Side-chain requirements of a minibinder against a Rhizobium DUF982 protein

The surface that the binder covers on its target, a DUF982 domain-containing protein from Rhizobium, is largely helical. Methionine, leucine and phenylalanine side chains give it a nonpolar character, and acidic and polar residues lie alongside them. The binder is a helical miniprotein of 93 residues. All structures and binding outcomes described here are computed predictions, and none has been measured.

Target sequence: MPELSPVPIKEISAQIHGVGGYKTVHTVADLAGILMSNNWPKKAGDPFFQRAIAACLTALEVQGQGEKARKAFVDAARKAGITVLPDDAVRH

Starting binder sequence: PSKLKRHIALMKAIAKANGLDSPDNADNLMDSLIALVAARKAEAAAGGGGGDDEEDDDKKAAALVEKAKDEMKDLSPEEKLKKMNEVIDKITN

Predicted starting complex, target first:
């Protein structure tokens, strides 16, 4: 069984538990866990979700490219209506 | 193994690491697997695809997940998880 080595990312918090209910993560493995969780609104045929899960798995496979996986996750979260922090798209 | 098989094995490992391989998560796990198969097909279309072996594996995986999704409709949570694990093992072994 392959051992999952975490791929580090810049910290991110996703609001998956309602108002004030953020989960903070620091690795691509944890991003993938959120995407696969029951807390993620399932979107049949959602290309943003598809790209996010694929980007996370690619990063884990190559043991790098964490920033690309993080960006894909952020794009999917925003499309699904999930708030993420920090909001780097509009701030420094 | 094909890229799809490697990614499904990683997805299984992630599910186990996050406690998502429980009976109550079987439908959710199947939906994630279906999304991965769809993502693989989209990448193949954009990137010119893999060889014949990779295409056969993609087709087998797609058929297996669709059949399993349909079969899971009437199963108990524990039976759903068992079916899910059997499908993953068929695809990755």
């Amino acid at each position: 069984m392959p051992e999952l080595s975490p791929v580090p990312i810049k910290e991110i918090s996703a609001q998956i538990h309602g108002v004030g209910g953020y989960k903070t993560v620091h690795t691509v493995a944890d991003l993938a866990g959120i995407l696969m969780s029951n807390n993620w609104p399932k979107k049949a045929g959602d290309p943003f979700f598809q790209r996010a899960i694929a980007a996370c798995l690619t990063a884990l496979e190559v043991q790098g490219q964490g920033e690309k996986a993080r960006k894909a996750f952020v794009d999917a979260a925003r499309k699904a209506g999930i708030t993420v922090l920090p909001d780097d798209a509009v701030r420094h | 193994p094909s890229k799809l098989k490697r990614h499904i094995a990683l997805m299984k490992a992630i599910a186990k690491a996050n406690g998502l391989d429980s009976p109550d998560n079987a439908d959710n796990l199947m939906d994630s697997l279906i999304a991965l198969v769809a993502a693989r097909k989209a990448e193949a279309a954009a990137g010119g695809g893999g060889g014949d072996d990779e295409e056969d594996d993609d087709k087998k995986a797609a058929a297996l997940v669709e059949k399993a999704k349909d079969e899971m409709k009437d199963l108990s949570p524990e039976e759903k998880l068992k079916k899910m694990n059997e499908v993953i093992d068929k695809i990755t072994n």

In the binder's first helix, Arg6, His7 and Leu10 gather around target Glu61, while Met11 and Ile14 rest on target Met36. The second helix hydrogen-bonds to target Asn38 and lies against target Phe49, Gln50 and Leu57. Each round applies one or more edits to the template, meaning the best binder so far, and is judged against it.

Round 1 combines Asn18→Lys in the first helix with Leu29→Met and Ala39→Leu in the second. Asn18 only grazes target Ala29, Asp30 and Gly33, Leu29 grazes target Met36, and Ala39 rests on target Gln50. Predicted affinity after these edits is essentially unchanged, so the template stands. Lys18 forms a salt bridge with target Asp30 and Met29 settles against target Met36, but binder Asn25 loses its hydrogen bond to target Asn38, which may offset the gains.

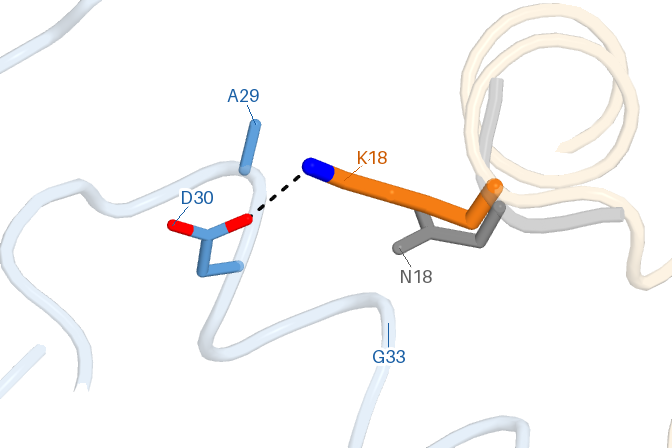
Asn18→Lys, with the old side chain in gray, the new one in orange, and target Ala29, Asp30 and Gly33 in blue. Each close-up shows one of several predicted models, with close polar atoms joined by dashes; only those that persist from model to model count as bonds in the text.

Round 2 makes Ile14→Met, at a first-helix position lodged among target Leu4, Ala32, Met36 and Leu60. Set against the template, the variant is about equal in modelled binding and is not kept. Methionine retains target Leu4 and Leu60 but trades Ala32 and Met36 for Ala29, suggesting that this site can accommodate another nonpolar shape of similar size.

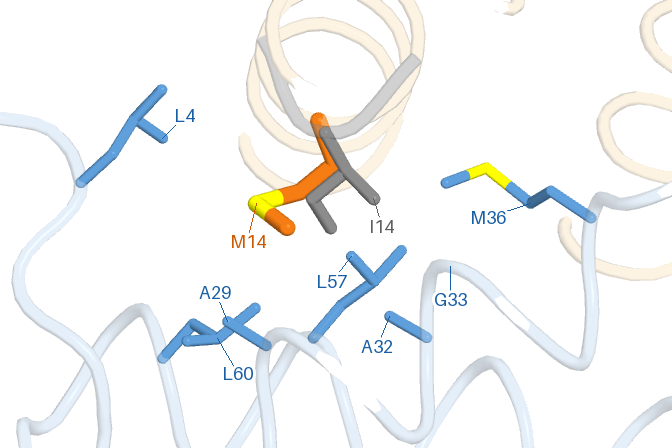
Ile14→Met among target Leu4, Ala29, Ala32, Met36 and Leu60.

Round 3 places His7→Phe, Leu10→Glu and Lys16→Pro in the first helix. His7 lies on target Leu57 and Thr58 and hydrogen-bonds to target Glu61, which Leu10 also touches; Lys16 has no stable contact. Under these edits, expected affinity goes down. Phe7 meets target Ala54 and Leu57 without the hydrogen bond, and Glu10 lies against target Leu60. The missing bond, a charge on nonpolar surface and a helix-disrupting proline could each contribute.

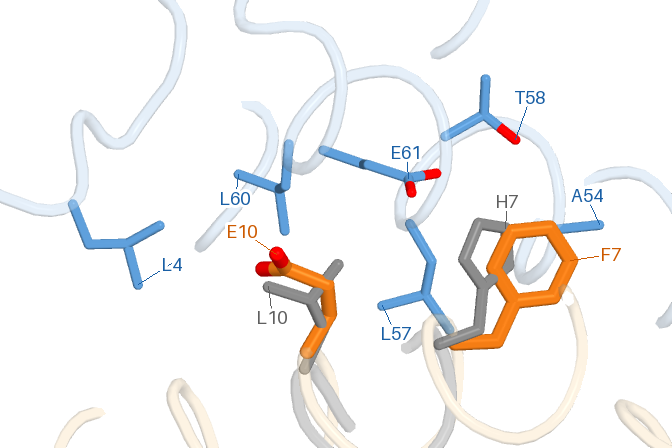
His7→Phe and Leu10→Glu beside target Ala54, Leu57, Thr58, Leu60 and Glu61.

Round 4 joins Leu10→Glu to Ala13→Ser and, in the second helix, Leu36→Lys. The original residues touch target Glu61, Leu4 and Leu57, respectively. Computed affinity after the edits is greatly reduced. Glu10 lies against target Leu57 and Leu60, Lys36 also meets Leu57, and Ser13 scarcely reaches target Leu4. Charged groups probably give up water beside these leucines with little compensation, although the cost cannot be assigned to any single edit.

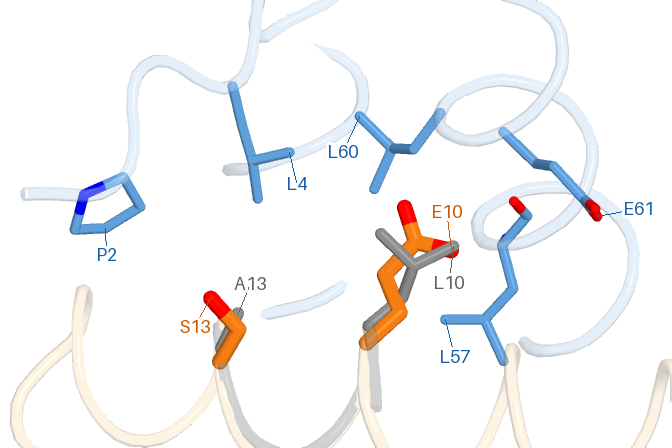
Leu10→Glu and Ala13→Ser with target Pro2, Leu4, Leu57, Leu60 and Glu61.

Round 5 introduces His7→Gln, Met11→Phe and Glu54→Asp. His7 engages target Leu57, Thr58 and Glu61, Met11 rests on target Met36, and Glu54, in the third helix, makes no lasting contact. The variant's predicted binding is indistinguishable from the template's, and the edits are dropped. Gln7 hydrogen-bonds to target Thr58 and Glu61 and Phe11 stays on target Met36, so both seem to preserve the earlier roles. Binder Asn28, however, loses a hydrogen bond to target Asn38.

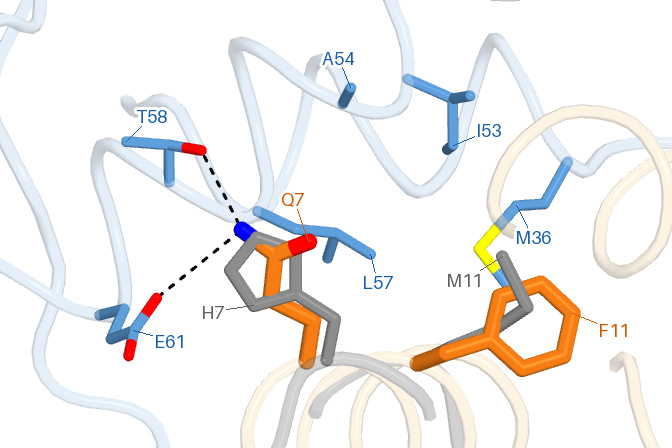
His7→Gln and Met11→Phe with target Met36, Leu57, Thr58 and Glu61.

Round 6 tests Ser32→Leu in the second helix, where the serine just brushes target Met36 and Phe49. Under this edit, modelled affinity holds steady, and serine stays. Leucine reaches target Met36, Lys43 and Phe49, but binder Ile14 parts from target Leu60 and binder Leu20 from target Ser37. The added bulk appears to redistribute packing without a net gain.

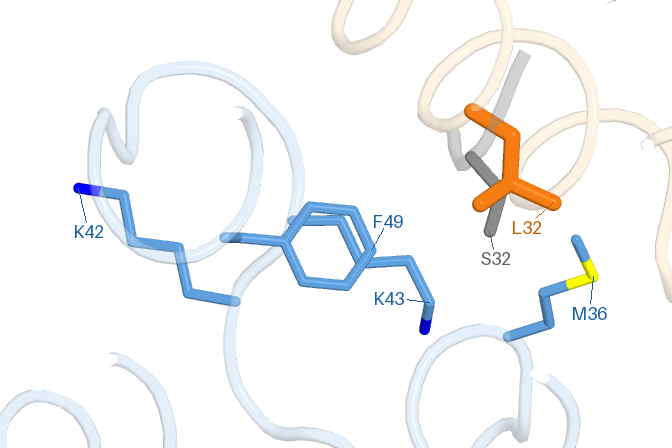
Ser32→Leu beside target Met36, Lys42, Lys43 and Phe49.

Round 7 makes Met11→Leu, Leu20→Ile and Asp70→Gln. Met11 touches target Met36, the loop residue Leu20 touches target Met36 and Ser37, and Asp70 in the third helix has no regular target partner. Predicted affinity afterward is about the same, leaving the template in place. Leu11 and Ile20 both keep target Met36, though Ile20 gives up target Ser37. Continued nonpolar cover of the methionine may explain the tolerance.

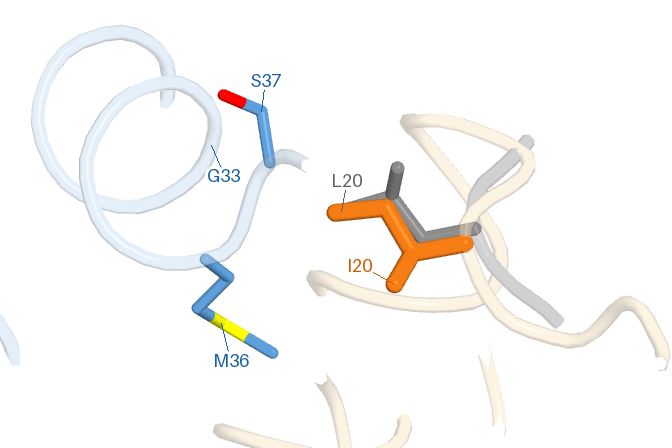
Leu20→Ile next to target Gly33, Met36 and Ser37.

Round 8 applies Leu10→Tyr to a side chain that leans on target Glu61. Compared with the template, the variant shows no clear difference in computed binding and is set aside. Tyrosine keeps that contact and extends to target Pro2 and Leu4. There seems to be room for a large uncharged residue, but no evident reward for the extra reach.

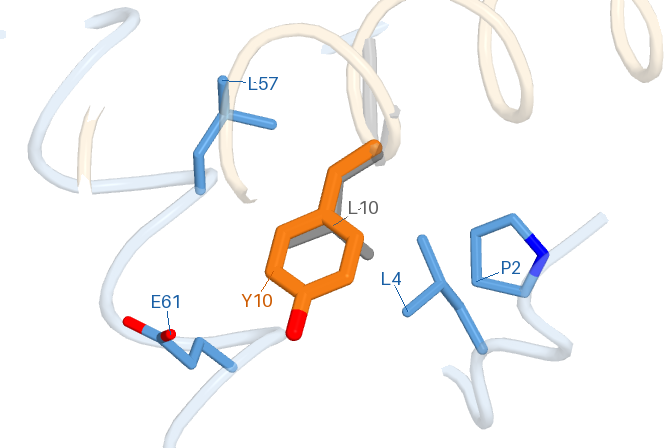
Leu10→Tyr with target Pro2, Leu4, Leu57 and Glu61.

Round 9 makes His7→Lys, replacing the ring that lies on target Leu57 and Thr58 and bonds to Glu61. Expected affinity holds roughly level, and histidine is retained. Lysine covers the same target Leu57 and Thr58 and moves its hydrogen bond to Thr58. As with glutamine earlier, a side chain that both packs and donates a hydrogen bond appears sufficient.

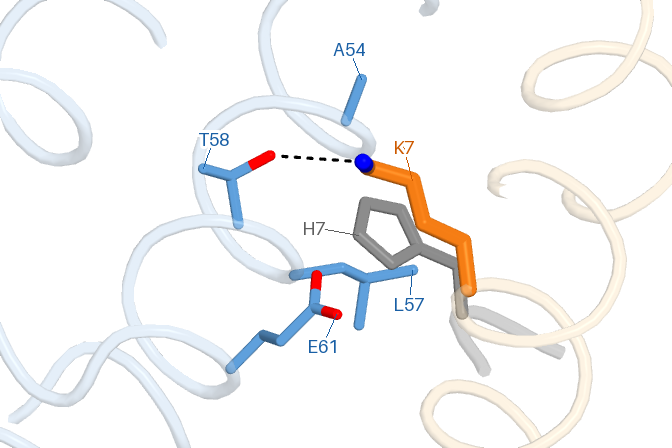
His7→Lys beside target Ala54, Leu57, Thr58 and Glu61.

Round 10 combines Arg6→Gln, His7→Asn and Met11→Tyr. Arg6 forms a salt bridge with target Glu61, His7 hydrogen-bonds to it, and Met11 contacts target Met36. Modelled affinity after these edits is sharply reduced. Asn7 keeps the hydrogen bond but leaves target Thr58, Tyr11 remains on target Met36, and Gln6 hardly reaches the glutamate. The lost salt bridge is a plausible cause, though the shorter asparagine or the tyrosine hydroxyl may share the blame.

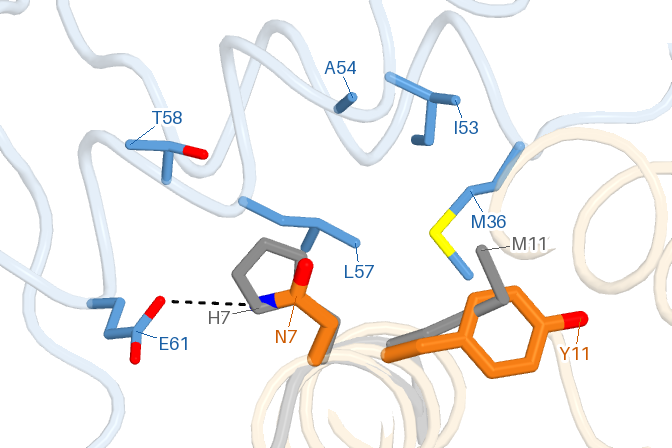
His7→Asn and Met11→Tyr with target Met36, Ile53, Leu57, Thr58 and Glu61.

Round 11 makes Met11→Phe alone, at the first-helix position resting on target Met36. Set against the template, the variant is superior in predicted binding and becomes the new template. Phe11 keeps the same partner, while binder Leu10 gains contact with target Leu60 and binder Ser32 hydrogen-bonds to target Lys43. A rigid, nonpolar ring may seat better on the methionine. Round 5 contains this edit without a gain, so its companions there may mask the benefit.

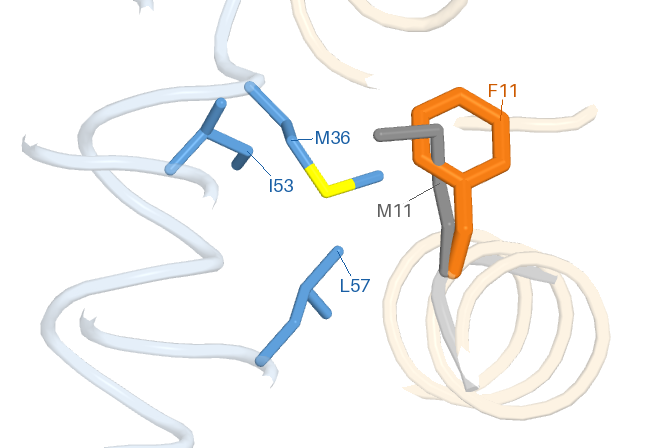
Met11→Phe with target Met36, Ile53 and Leu57.

Round 12 brings Asn28→Ser into the second helix of the Phe11 template. Here Asn28 hydrogen-bonds to target Asn38, Lys43 and the backbone of Met36. Under the edit, computed affinity holds steady, so it is not adopted. Serine bonds to the target backbone from Met36 through Asn38 and to Lys43, suggesting that a smaller polar residue can serve this loop about equally well.

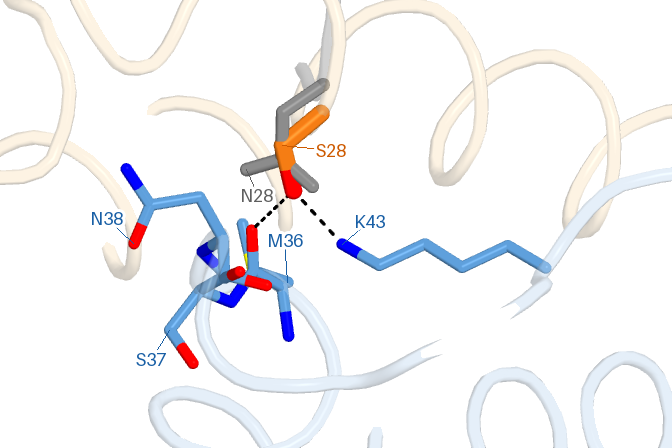
Asn28→Ser beside target Met36, Ser37, Asn38 and Lys43.

Round 13 tests Ile14→Asn in the cluster of target Leu4, Ala32, Met36 and Leu60. Predicted affinity after the edit is reduced. Asparagine hydrogen-bonds to the backbone of target Ala29 but loses target Ala32 and Leu60. The new bond probably fails to repay the cost of placing an amide where nonpolar isoleucine and methionine are both accepted.

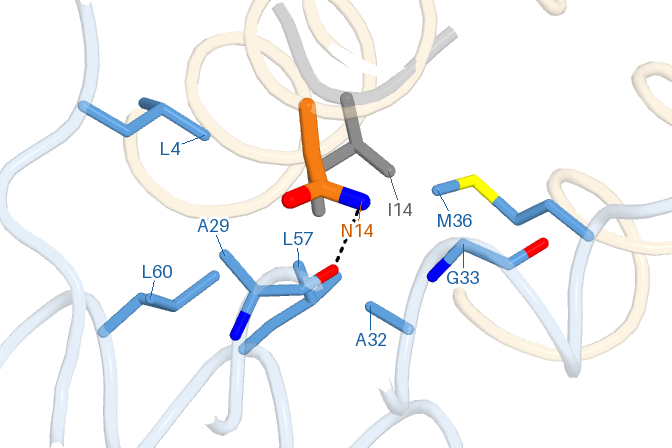
Ile14→Asn among target Leu4, Ala29, Ala32, Met36 and Leu60.

Round 14 enlarges first-helix residues through Ala9→Leu, Phe11→Trp and Ala13→Phe. In the template these touch target Pro2, Met36 and Leu4, respectively. The variant's modelled binding proves inferior. Trp11 and Phe13 keep their partners, but Leu9 has no stable contact, and binder Leu10 and Ile14 lose target Leu60 and Leu4, respectively. Together the larger side chains may keep the helix from seating closely.

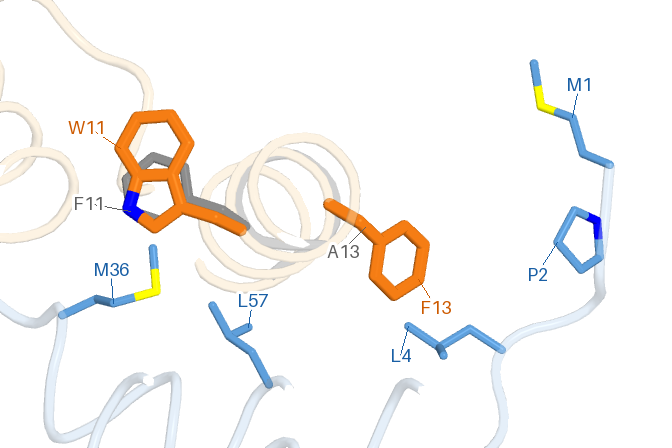
Ala13→Phe and Phe11→Trp with target Met1, Pro2, Leu4, Met36 and Leu57.

Round 15 makes Arg6→Lys, Leu10→Lys and Ile14→Ser. Arg6 pairs with target Glu61, Leu10 lies on target Leu60 and Glu61, and Ile14 fills the nonpolar cluster. Under these edits, expected affinity falls steeply. Lys6 touches the glutamate without a salt bridge, Lys10 sits against target Leu60, and Ser14 makes only glancing contacts. Losing the ion pair and nonpolar packing together is the likely reason, though their shares cannot be separated.

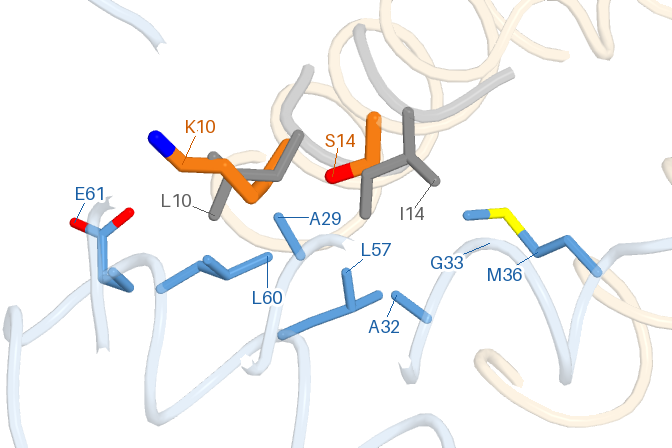
Ile14→Ser and Leu10→Lys with target Ala32, Met36, Leu57, Leu60 and Glu61.

Round 16 introduces Ala35→Met where the second helix meets target Phe49 and Gln50. Computed affinity after the edit is much the same, and alanine remains. Methionine additionally runs along target Lys43, Ala44, Gly45 and Asp46, while binder Ala38 loses target Gln50. A flexible nonpolar chain may gain little from this fairly polar stretch.

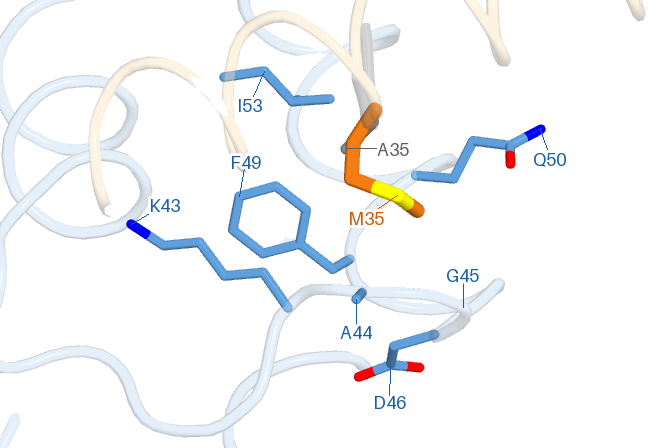
Ala35→Met beside target Lys43, Ala44, Gly45, Asp46, Phe49 and Gln50.

Round 17 makes Ala15→Arg at a first-helix position that only skims target Met36. In predicted binding the variant cannot be told from the template, which is retained. Arginine likewise only skims the methionine, so its charge apparently finds no partner on the target.

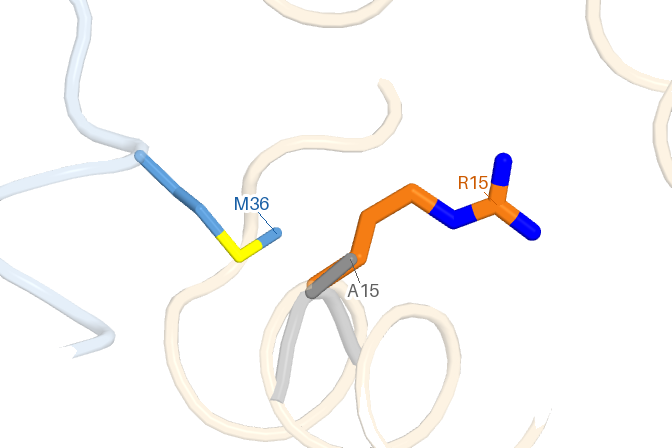
Ala15→Arg near target Met36.

Round 18 combines Asn18→Lys, Asn28→Ser and Leu36→Tyr. Asn18 grazes target Gly33, Asn28 bonds to target Met36, Asn38 and Lys43, and Leu36 rests on target Leu57. Under these edits, predicted affinity goes up, and all are carried forward. Lys18 lies on target Ala29 and forms a salt bridge with Asp30, Ser28 hydrogen-bonds to target Asn38 and Lys43, and Tyr36 spans target Ala54 and Leu57. Binder Leu29 and Ser32 also close onto target Met36. The ion pair and broader packing may act together. Ser28 is neutral alone, Lys18 appears in a neutral combination, and Tyr36 is never tested separately, so none earns sole credit.

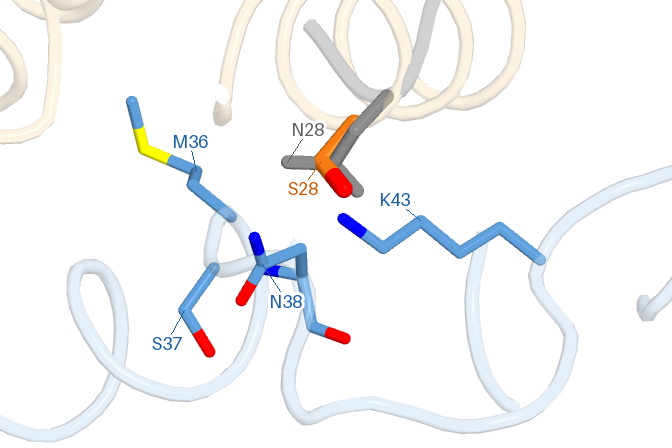
Asn28→Ser with target Met36, Ser37, Asn38 and Lys43.

The best design overall carries Met11→Phe, Asn18→Lys, Asn28→Ser and Leu36→Tyr. It is predicted to bind far better than the starting design, and its interface is modelled with confidence.

Final binder sequence: PSKLKRHIALFKAIAKAKGLDSPDNADSLMDSLIAYVAARKAEAAAGGGGGDDEEDDDKKAAALVEKAKDEMKDLSPEEKLKKMNEVIDKITN

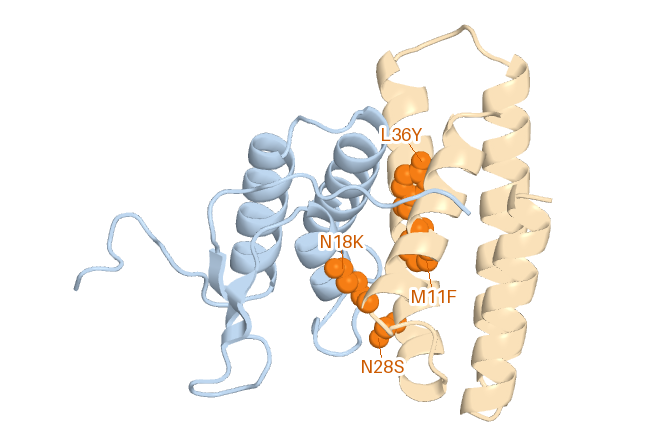
The final complex, with the target in pale blue, the binder in pale orange, and side chains that differ from the start as orange spheres.

The predictions favor a binder that surrounds target Met36 and the neighboring leucines with well-fitted nonpolar side chains. Phenylalanine at binder position 11 is the only edit that helps on its own. Position 14 suits isoleucine or methionine, and position 10 suits leucine or tyrosine. Around this center, the favored design pairs Arg6 with target Glu61 and Lys18 with target Asp30, although neither salt bridge is tested in isolation. It also keeps a hydrogen-bond donor at position 7, a small polar residue at 28 facing the target's Asn38 loop, and a large uncharged residue such as tyrosine at 36 over target Leu57.

The predictions disfavor a polar residue at binder position 14, along with combinations that put charge at 10 or 36, remove Arg6, introduce proline into the first helix, or enlarge positions 9, 11 and 13 together. Extra reach from positions 10, 32 or 35 brings no predicted gain by itself. What the modelled target rewards is a closely seated nonpolar center, with charged and polar groups placed where they have partners.